# Substitutions in a minibinder against a Salibacter DUF4168 protein

One arginine stood out on the helical surface of the target, a DUF4168 domain-containing protein from Salibacter. The starting design, a three-helix minibinder of 77 residues, surrounded it with aromatic rings, a hydrogen bond and a salt bridge. All structures here were computed, so every effect on binding is a prediction, not a measurement.

Target sequence: MIVPKKTLGTLFVSLLVAGTSYGQLDRQHQQQRQQQQQQQQKRMQMPQQRQAPDIDVSDAEFAKFADAFQEVQSINGEAQEDMKGVIQENGMKTKRFTQIQKAKRNPQQSANVTPAEKKKMTKINGELKSVRKDAEKEMRAKIEEVGLTPKRYQEIMMAVRQDPEMQQKLKSMMISEG

Starting binder: DDDLEELVRFQLLIVLNAIDEADDDDDDDDDDDDARFWAFVNINIAYFIVSFSGNPELARIVDKVFRLFLSAASRRR

Backbone model:
Amino acid sequence: MIVPKKTLGTLFVSLLVAGTSYGQLDRQHQQQRQQQQQQQQKRMQMPQQRQAPDIDVSDAEFAKFADAFQEVQSINGEAQEDMKGVIQENGMKTKRFTQIQKAKRNPQQSANVTPAEKKKMTKINGELKSVRKDAEKEMRAKIEEVGLTPKRYQEIMMAVRQDPEMQQKLKSMMISEG
Amino acid sequence: DDDLEELVRFQLLIVLNAIDEADDDDDDDDDDDDARFWAFVNINIAYFIVSFSGNPELARIVDKVFRLFLSAASRRR
Repeated sequence: MIVPKKTLGTLFVSLLVAGTSYGQLDRQHQQQRQQQQQQQQKRMQMPQQRQAPDIDVSDAEFAKFADAFQEVQSINGEAQEDMKGVIQENGMKTKRFTQIQKAKRNPQQSANVTPAEKKKMTKINGELKSVRKDAEKEMRAKIEEVGLTPKRYQEIMMAVRQDPEMQQKLKSMMISEG
Repeated sequence: DDDLEELVRFQLLIVLNAIDEADDDDDDDDDDDDARFWAFVNINIAYFIVSFSGNPELARIVDKVFRLFLSAASRRR
């Protein structure tokens, strides 16, 4: 049994950054999405909503996607470890780095960033960009290695995100590996 | 479980930071499209990690970031 406690409350404090802008920025999409969410019921009956990202993905192509998806997940995990190493090698705790980055997006929170820390953040962010770029290159290579273009990978990912049946299929294929 | 949560939050922070940096770049249609593609990939990495773990509170956080990404993409187009 998992008992969510004060730890979850601490995590939700970071939502203040997106609170108001979330409402405003999402409103344009949400107005269309609200009509599209009415369409959610209508999707079972209306053919129009079935053409947007509804793509035919064969079992063979989906297997290619699942293989690439697993490699992308693995590359990301390695990249995250590298990024944490970059932060630590530059003499900053990961928690402090996170605090400073969150303060950039939430002016109500002061991080009291020192001039020395600003210099570290510039260097860290430059190195993190390099780690991210290298990981993206590896991900692209793995996607293409299985025979998918990056665009096709993205199309299938969108379909999977919107279709619980495809999500279950992906999950079951990953479990057979494990 | 706490390791998974830390991983997801760090992923989302890095994605949000990369999106802010791409918005500040004043060059290049191709680099913007590439950055948006990889931000999309990275957000969905976090989404599926959380979905497979069954943590609905983290899933809500990831979903909010995804919607912010869509809003930013719509504004730049």

That arginine, the target's Arg161, met binder helices 2 and 3, while helix 1 lay against another face, including the target's Met83 and Arg105.

## Round 1: D34A

D34A, in helix 2, ranked higher than the starting design and was kept. The binder's Asp34 had formed a salt bridge with the target's Arg140, whereas alanine rested against the target's Glu136 in a shifted pose. Removing an acid near that glutamate may have outweighed losing the bridge.

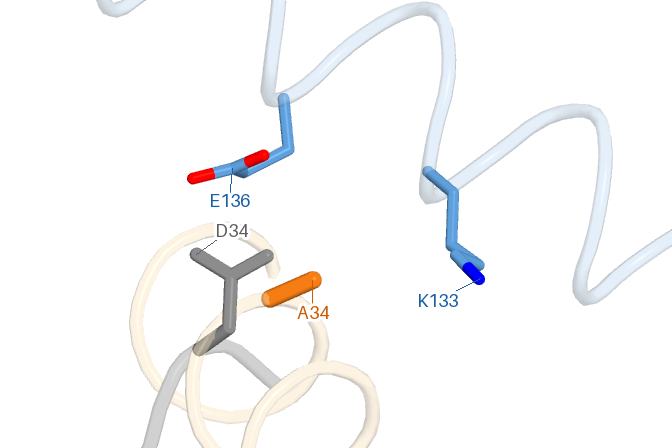
D34A is shown with the old side chain gray, the new one orange, and the target's Lys133 and Glu136 blue. Only one of the repeated predictions is pictured each time, with dashes for its possible hydrogen bonds; only those that persist from model to model count as bonds in the text.

## Round 2: F10R, I14F and F66Y

Together, F10R, I14F and F66Y left the modelled interaction about as strong and were not kept. In helix 1, Arg10 gave up phenylalanine's contacts with the target's Met83 and Ile87 and brought a positive charge near its Lys84. The binder's new Phe14 reached Met83 and Ile87, perhaps compensating. In helix 3, Tyr66 still touched the target's Arg161.

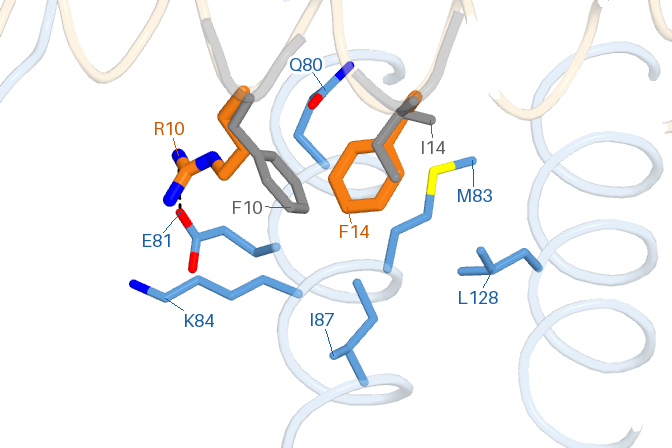
F10R and I14F appear with the target's Met83, Lys84, Ile87 and Leu128.

## Round 3: D31E and F40Y

With D31E and F40Y in helix 2, the design was less likely to bind, by the model, and both were dropped. The binder's Glu31 kept a salt bridge to the target's Lys129 but lost the one to Lys133. Its Tyr40 preserved the ring's contacts and added a hydrogen bond to the backbone of the target's Gln154. An extra hydrogen bond thus guaranteed nothing, though neither substitution was tested alone.

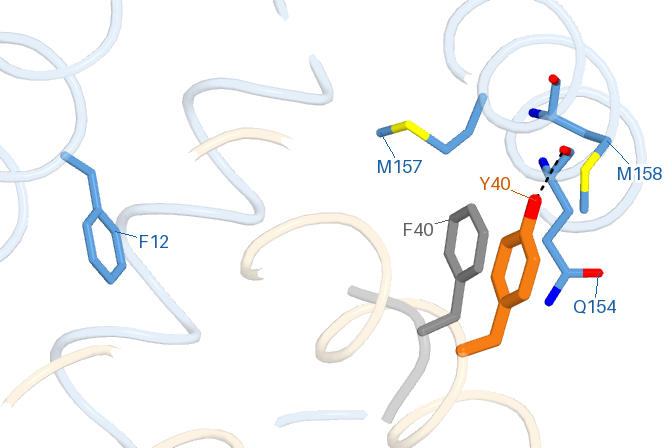
F40Y is drawn beside the target's Gln154, Met157 and Met158.

## Round 4: F10S and F69A

F10S and F69A were expected to reduce affinity greatly and were discarded. The variant could not be placed reliably on the target. The binder's Phe10 had lain against the target's Met83, Ile87 and Thr94, a largely nonpolar patch that serine would cover poorly. The binder's Phe69 had no lasting target contact, but might have supported the fold from helix 3.

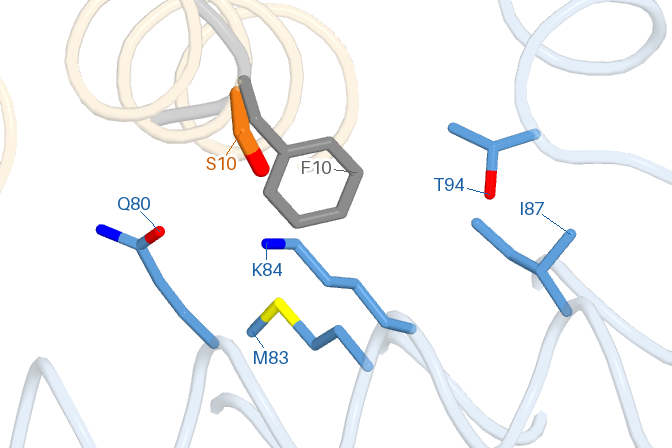
F10S is laid onto the earlier pose, near the target's Met83, Ile87 and Thr94.

## Round 5: F37V

The modelled interaction became far weaker with F37V, so phenylalanine stayed. From helix 2, its ring had reached the target's Glu136, Arg140, Ile143, Pro150 and Gln154, while valine only grazed Gln154. Valine is also hydrophobic, so the likely problem was a side chain too short to fill this space.

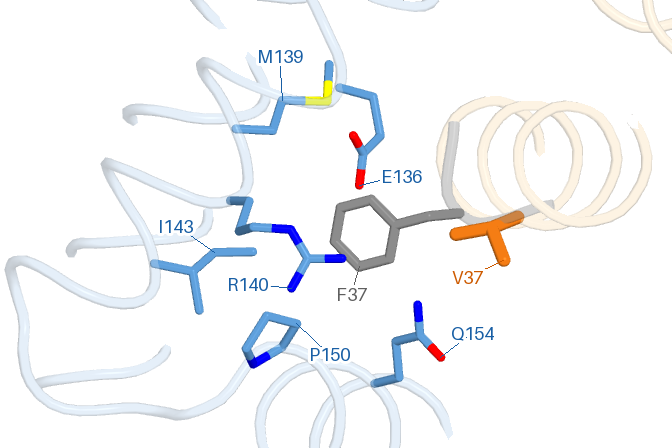
F37V is shown among the target's Glu136, Arg140, Ile143, Pro150 and Gln154.

## Round 6: R9E

R9E was expected to enhance affinity and joined the best design so far. In helix 1, Arg9 had lacked a steady partner. Glutamate formed a salt bridge with the target's Lys102 and touched its Phe12 and Thr98 as the pose shifted. Reversing the charge probably suited this basic stretch of the target.

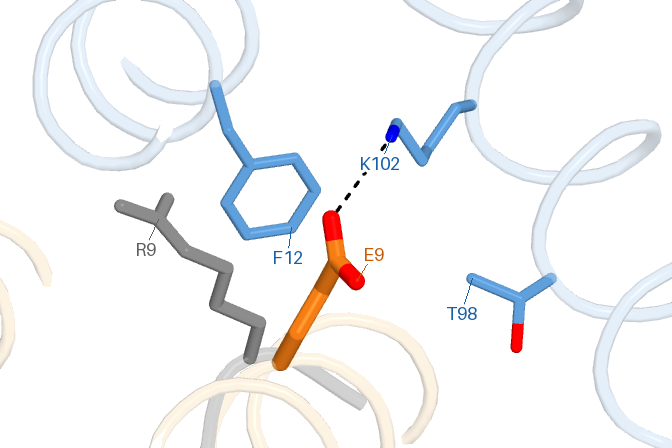
R9E appears beside the target's Phe12, Thr98 and Lys102.

## Round 7: F10W

F10W ranked lower and was set aside. Tryptophan gained a hydrogen bond to the target's Gln80 but lost contact with its Met83, and the binder's Ile14 parted from the target's Phe97. The larger ring may have fitted this patch less well.

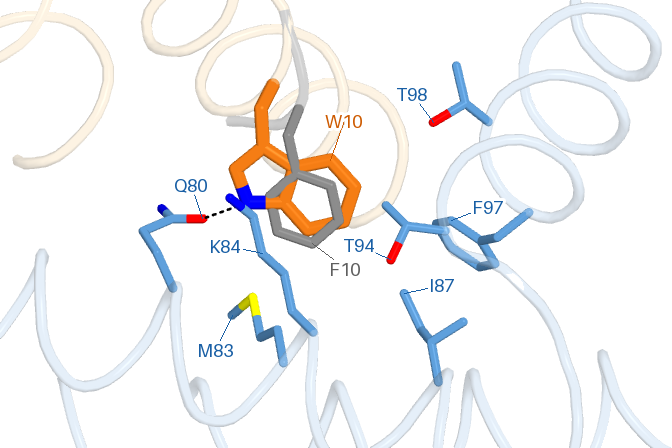
F10W is drawn with the target's Gln80, Met83, Ile87 and Phe97.

## Round 8: V41N and N42A

By the model, V41N and N42A made the design more likely to bind, and both were carried forward. In helix 2, Asn41 touched the target's Val72 and Met139 as valine had, while Ala42 gave up a hydrogen bond to the target's Asn76. These local contacts did not explain the gain, although helix 1 picked up hydrogen bonds to the target's Gln101 and Arg132.

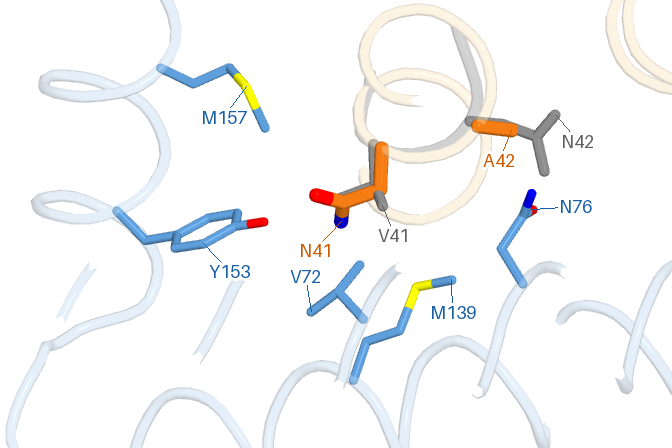
V41N and N42A are shown near the target's Val72, Asn76 and Met139.

## Round 9: F48L

Predicted affinity held steady with F48L, which was not adopted. Leucine at this helix 2 position lost touch with the target's Arg161 but still met its Phe69, Met157, Val160 and Gln167. An aliphatic side chain apparently served this mostly hydrophobic pocket as well as a phenyl ring.

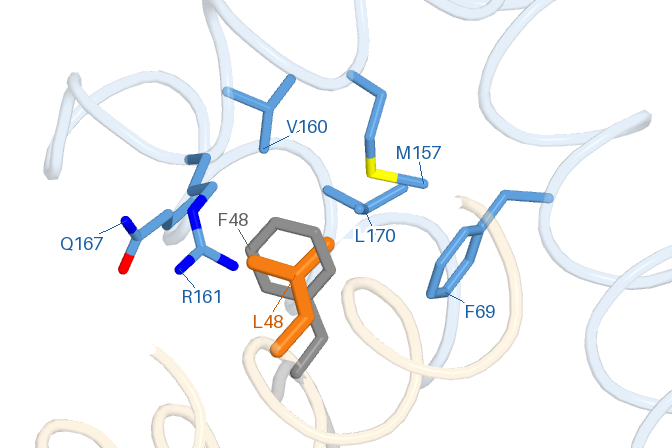
F48L appears among the target's Phe69, Met157, Val160, Arg161 and Gln167.

## Round 10: F10L, F40L and F48W

Combining F10L, F40L and F48W weakened the modelled interaction, and none was kept. The binder's Leu10 no longer reached the target's Met83, Ile87 or Thr94, and its Leu40 lost the target's Met157 and Met158. Its Trp48 left the target's Met157, Val160 and Arg161 for Leu170 and Lys171. Any of these packing changes could have contributed.

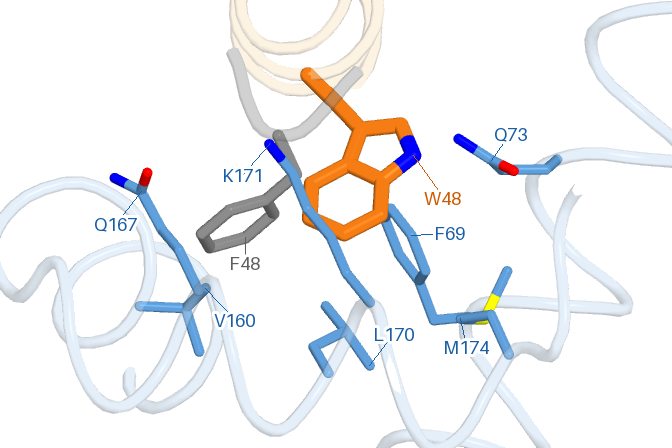
F48W is drawn with the target's Phe69, Val160, Leu170 and Lys171.

## Round 11: N17R, E21K and D27E

A variant carrying N17R, E21K and D27E ranked level with the best design so far, which stayed in place. In helix 1, Arg17 lost asparagine's hydrogen bonds and sat near the target's like-charged Lys104. The binder's Lys21 and loop residue Glu27 made no salt bridges, unlike their predecessors. A new bridge from the binder's Glu6 to the target's Lys95 may have helped offset this.

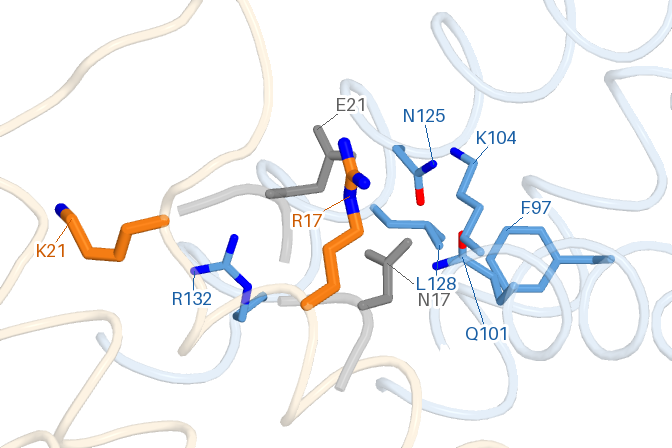
N17R and E21K appear beside the target's Gln101, Lys104, Asn125 and Arg132.

## Round 12: L7N, E21K and D27M

L7N, E21K and D27M left the design about as likely to bind, by the model, and were not retained. In helix 1, Asn7 added a hydrogen bond to the target's Lys84. Binder positions 21 and 27 again lost their salt bridges to the target's Lys104 and Lys129, suggesting that these pairings were replaceable.

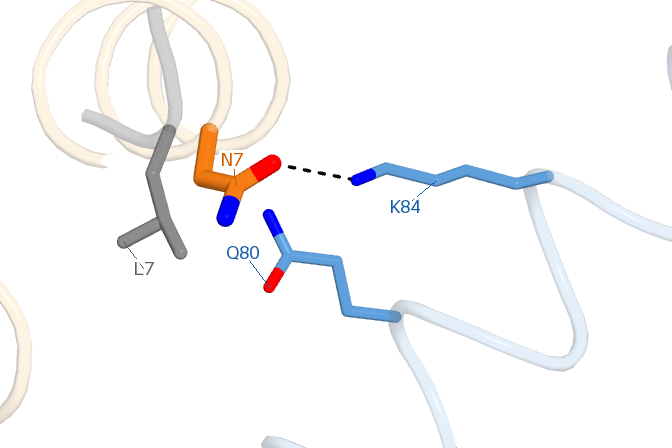
L7N is shown with the target's Gln80 and Lys84.

## Round 13: N17D, D29P and I45V

The modelled interaction grew stronger with N17D, D29P and I45V, and all were kept. The binder's Asp17 retained a hydrogen bond to the target's Gln101 and formed salt bridges with its Lys104 and Arg105. In helix 2, Pro29 had no persistent partner, and Val45 lost isoleucine's contact with the target's Phe69. Charge pairing offered a plausible explanation, but Asp17 was never tested alone.

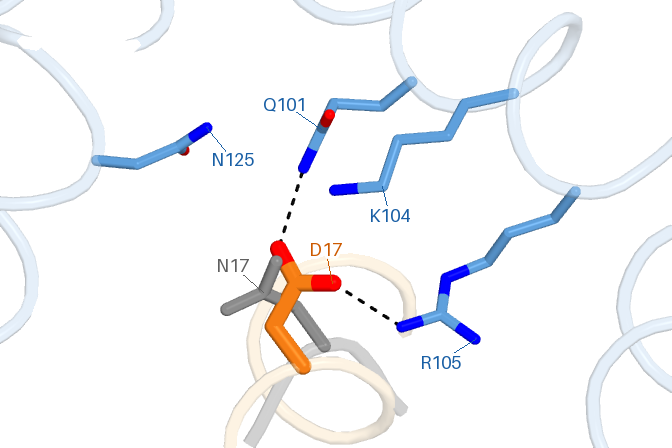
N17D is drawn near the target's Gln101, Lys104, Arg105 and Asn125.

## Round 14: F10W

On the updated design, F10W was again expected to reduce affinity and was dropped. Tryptophan kept all of phenylalanine's partners and added the target's Gln80, but the pose shifted, separating the binder's Leu7, Ile14 and Ile49 from the target's Gln80, Arg132 and Gln73, respectively. Accommodating the bulkier ring seemed to cost contacts elsewhere.

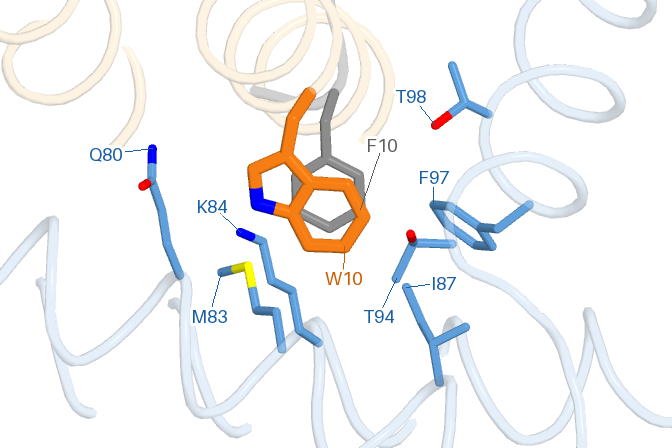
F10W appears among the target's Gln80, Met83, Lys84, Ile87, Thr94 and Phe97.

## Round 15: E6Q, W38Y and D63N

The ranking hardly moved with E6Q, W38Y and D63N, so they were left out. In helix 1, Gln6 lost only a glancing contact with the target's Lys95. In helix 2, Tyr38 covered much the same surface as tryptophan, trading the target's Met139 for Ala135. In helix 3, Asn63 held the target's Arg161 by a hydrogen bond instead of a salt bridge.

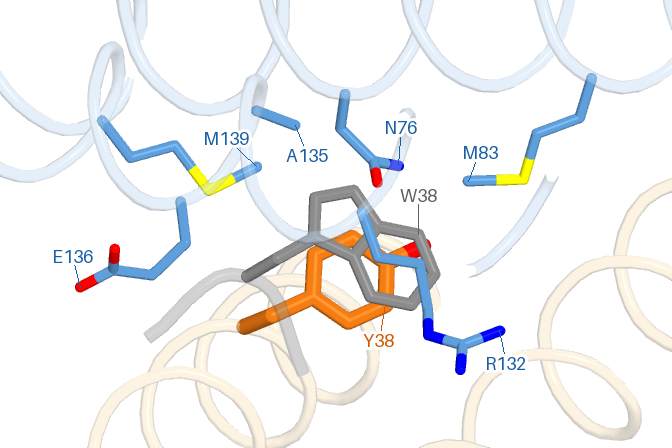
W38Y is shown with the target's Met83, Arg132, Ala135, Glu136 and Met139.

## The resulting design

The best design overall came from round 13 and ranked far higher than the start. It carried R9E, N17D, D29P, D34A, V41N, N42A and I45V.

Final binder: DDDLEELVEFQLLIVLDAIDEADDDDDDPDDDDAARFWAFNAINVAYFIVSFSGNPELARIVDKVFRLFLSAASRRR

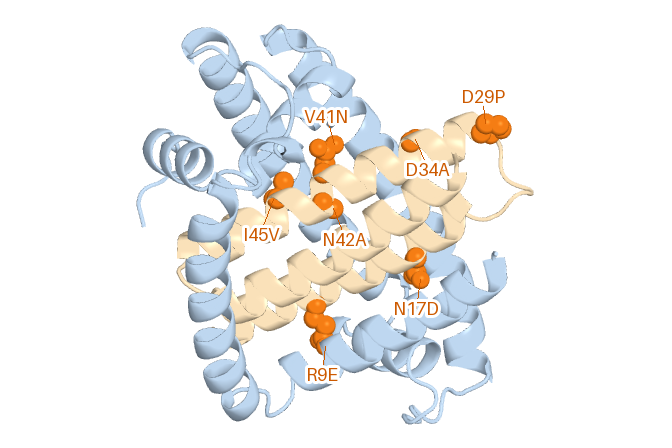
The whole complex is shown with the target pale blue, the binder pale orange and the substituted side chains as orange spheres.

## What this target wants from a binder

The predictions favored hydrophobic side chains of well-matched size. Phenylalanine suited binder position 37, against the target's Ile143 and Pro150, and position 10, against its Met83 and Ile87. Binder position 48 accepted phenylalanine or leucine, and position 38 tolerated tyrosine for tryptophan within a combined change. Phenylalanine remained the safer choice at binder position 40, although its replacements were never isolated.

Around these anchors, the predictions favored acids facing the target's Lys102, Lys104 and Arg105: glutamate at binder position 9 and, less certainly, aspartate at 17. Near the target's Glu136, they preferred alanine to aspartate at binder position 34. The target's Arg161 stayed surrounded by aromatic rings and the binder's Asn44 and Asp63. The clearest things to avoid, by the model, were shrinking the binder's Phe37 to valine, enlarging its Phe10 to tryptophan, and stripping the rings from its Phe10 and Phe69 together.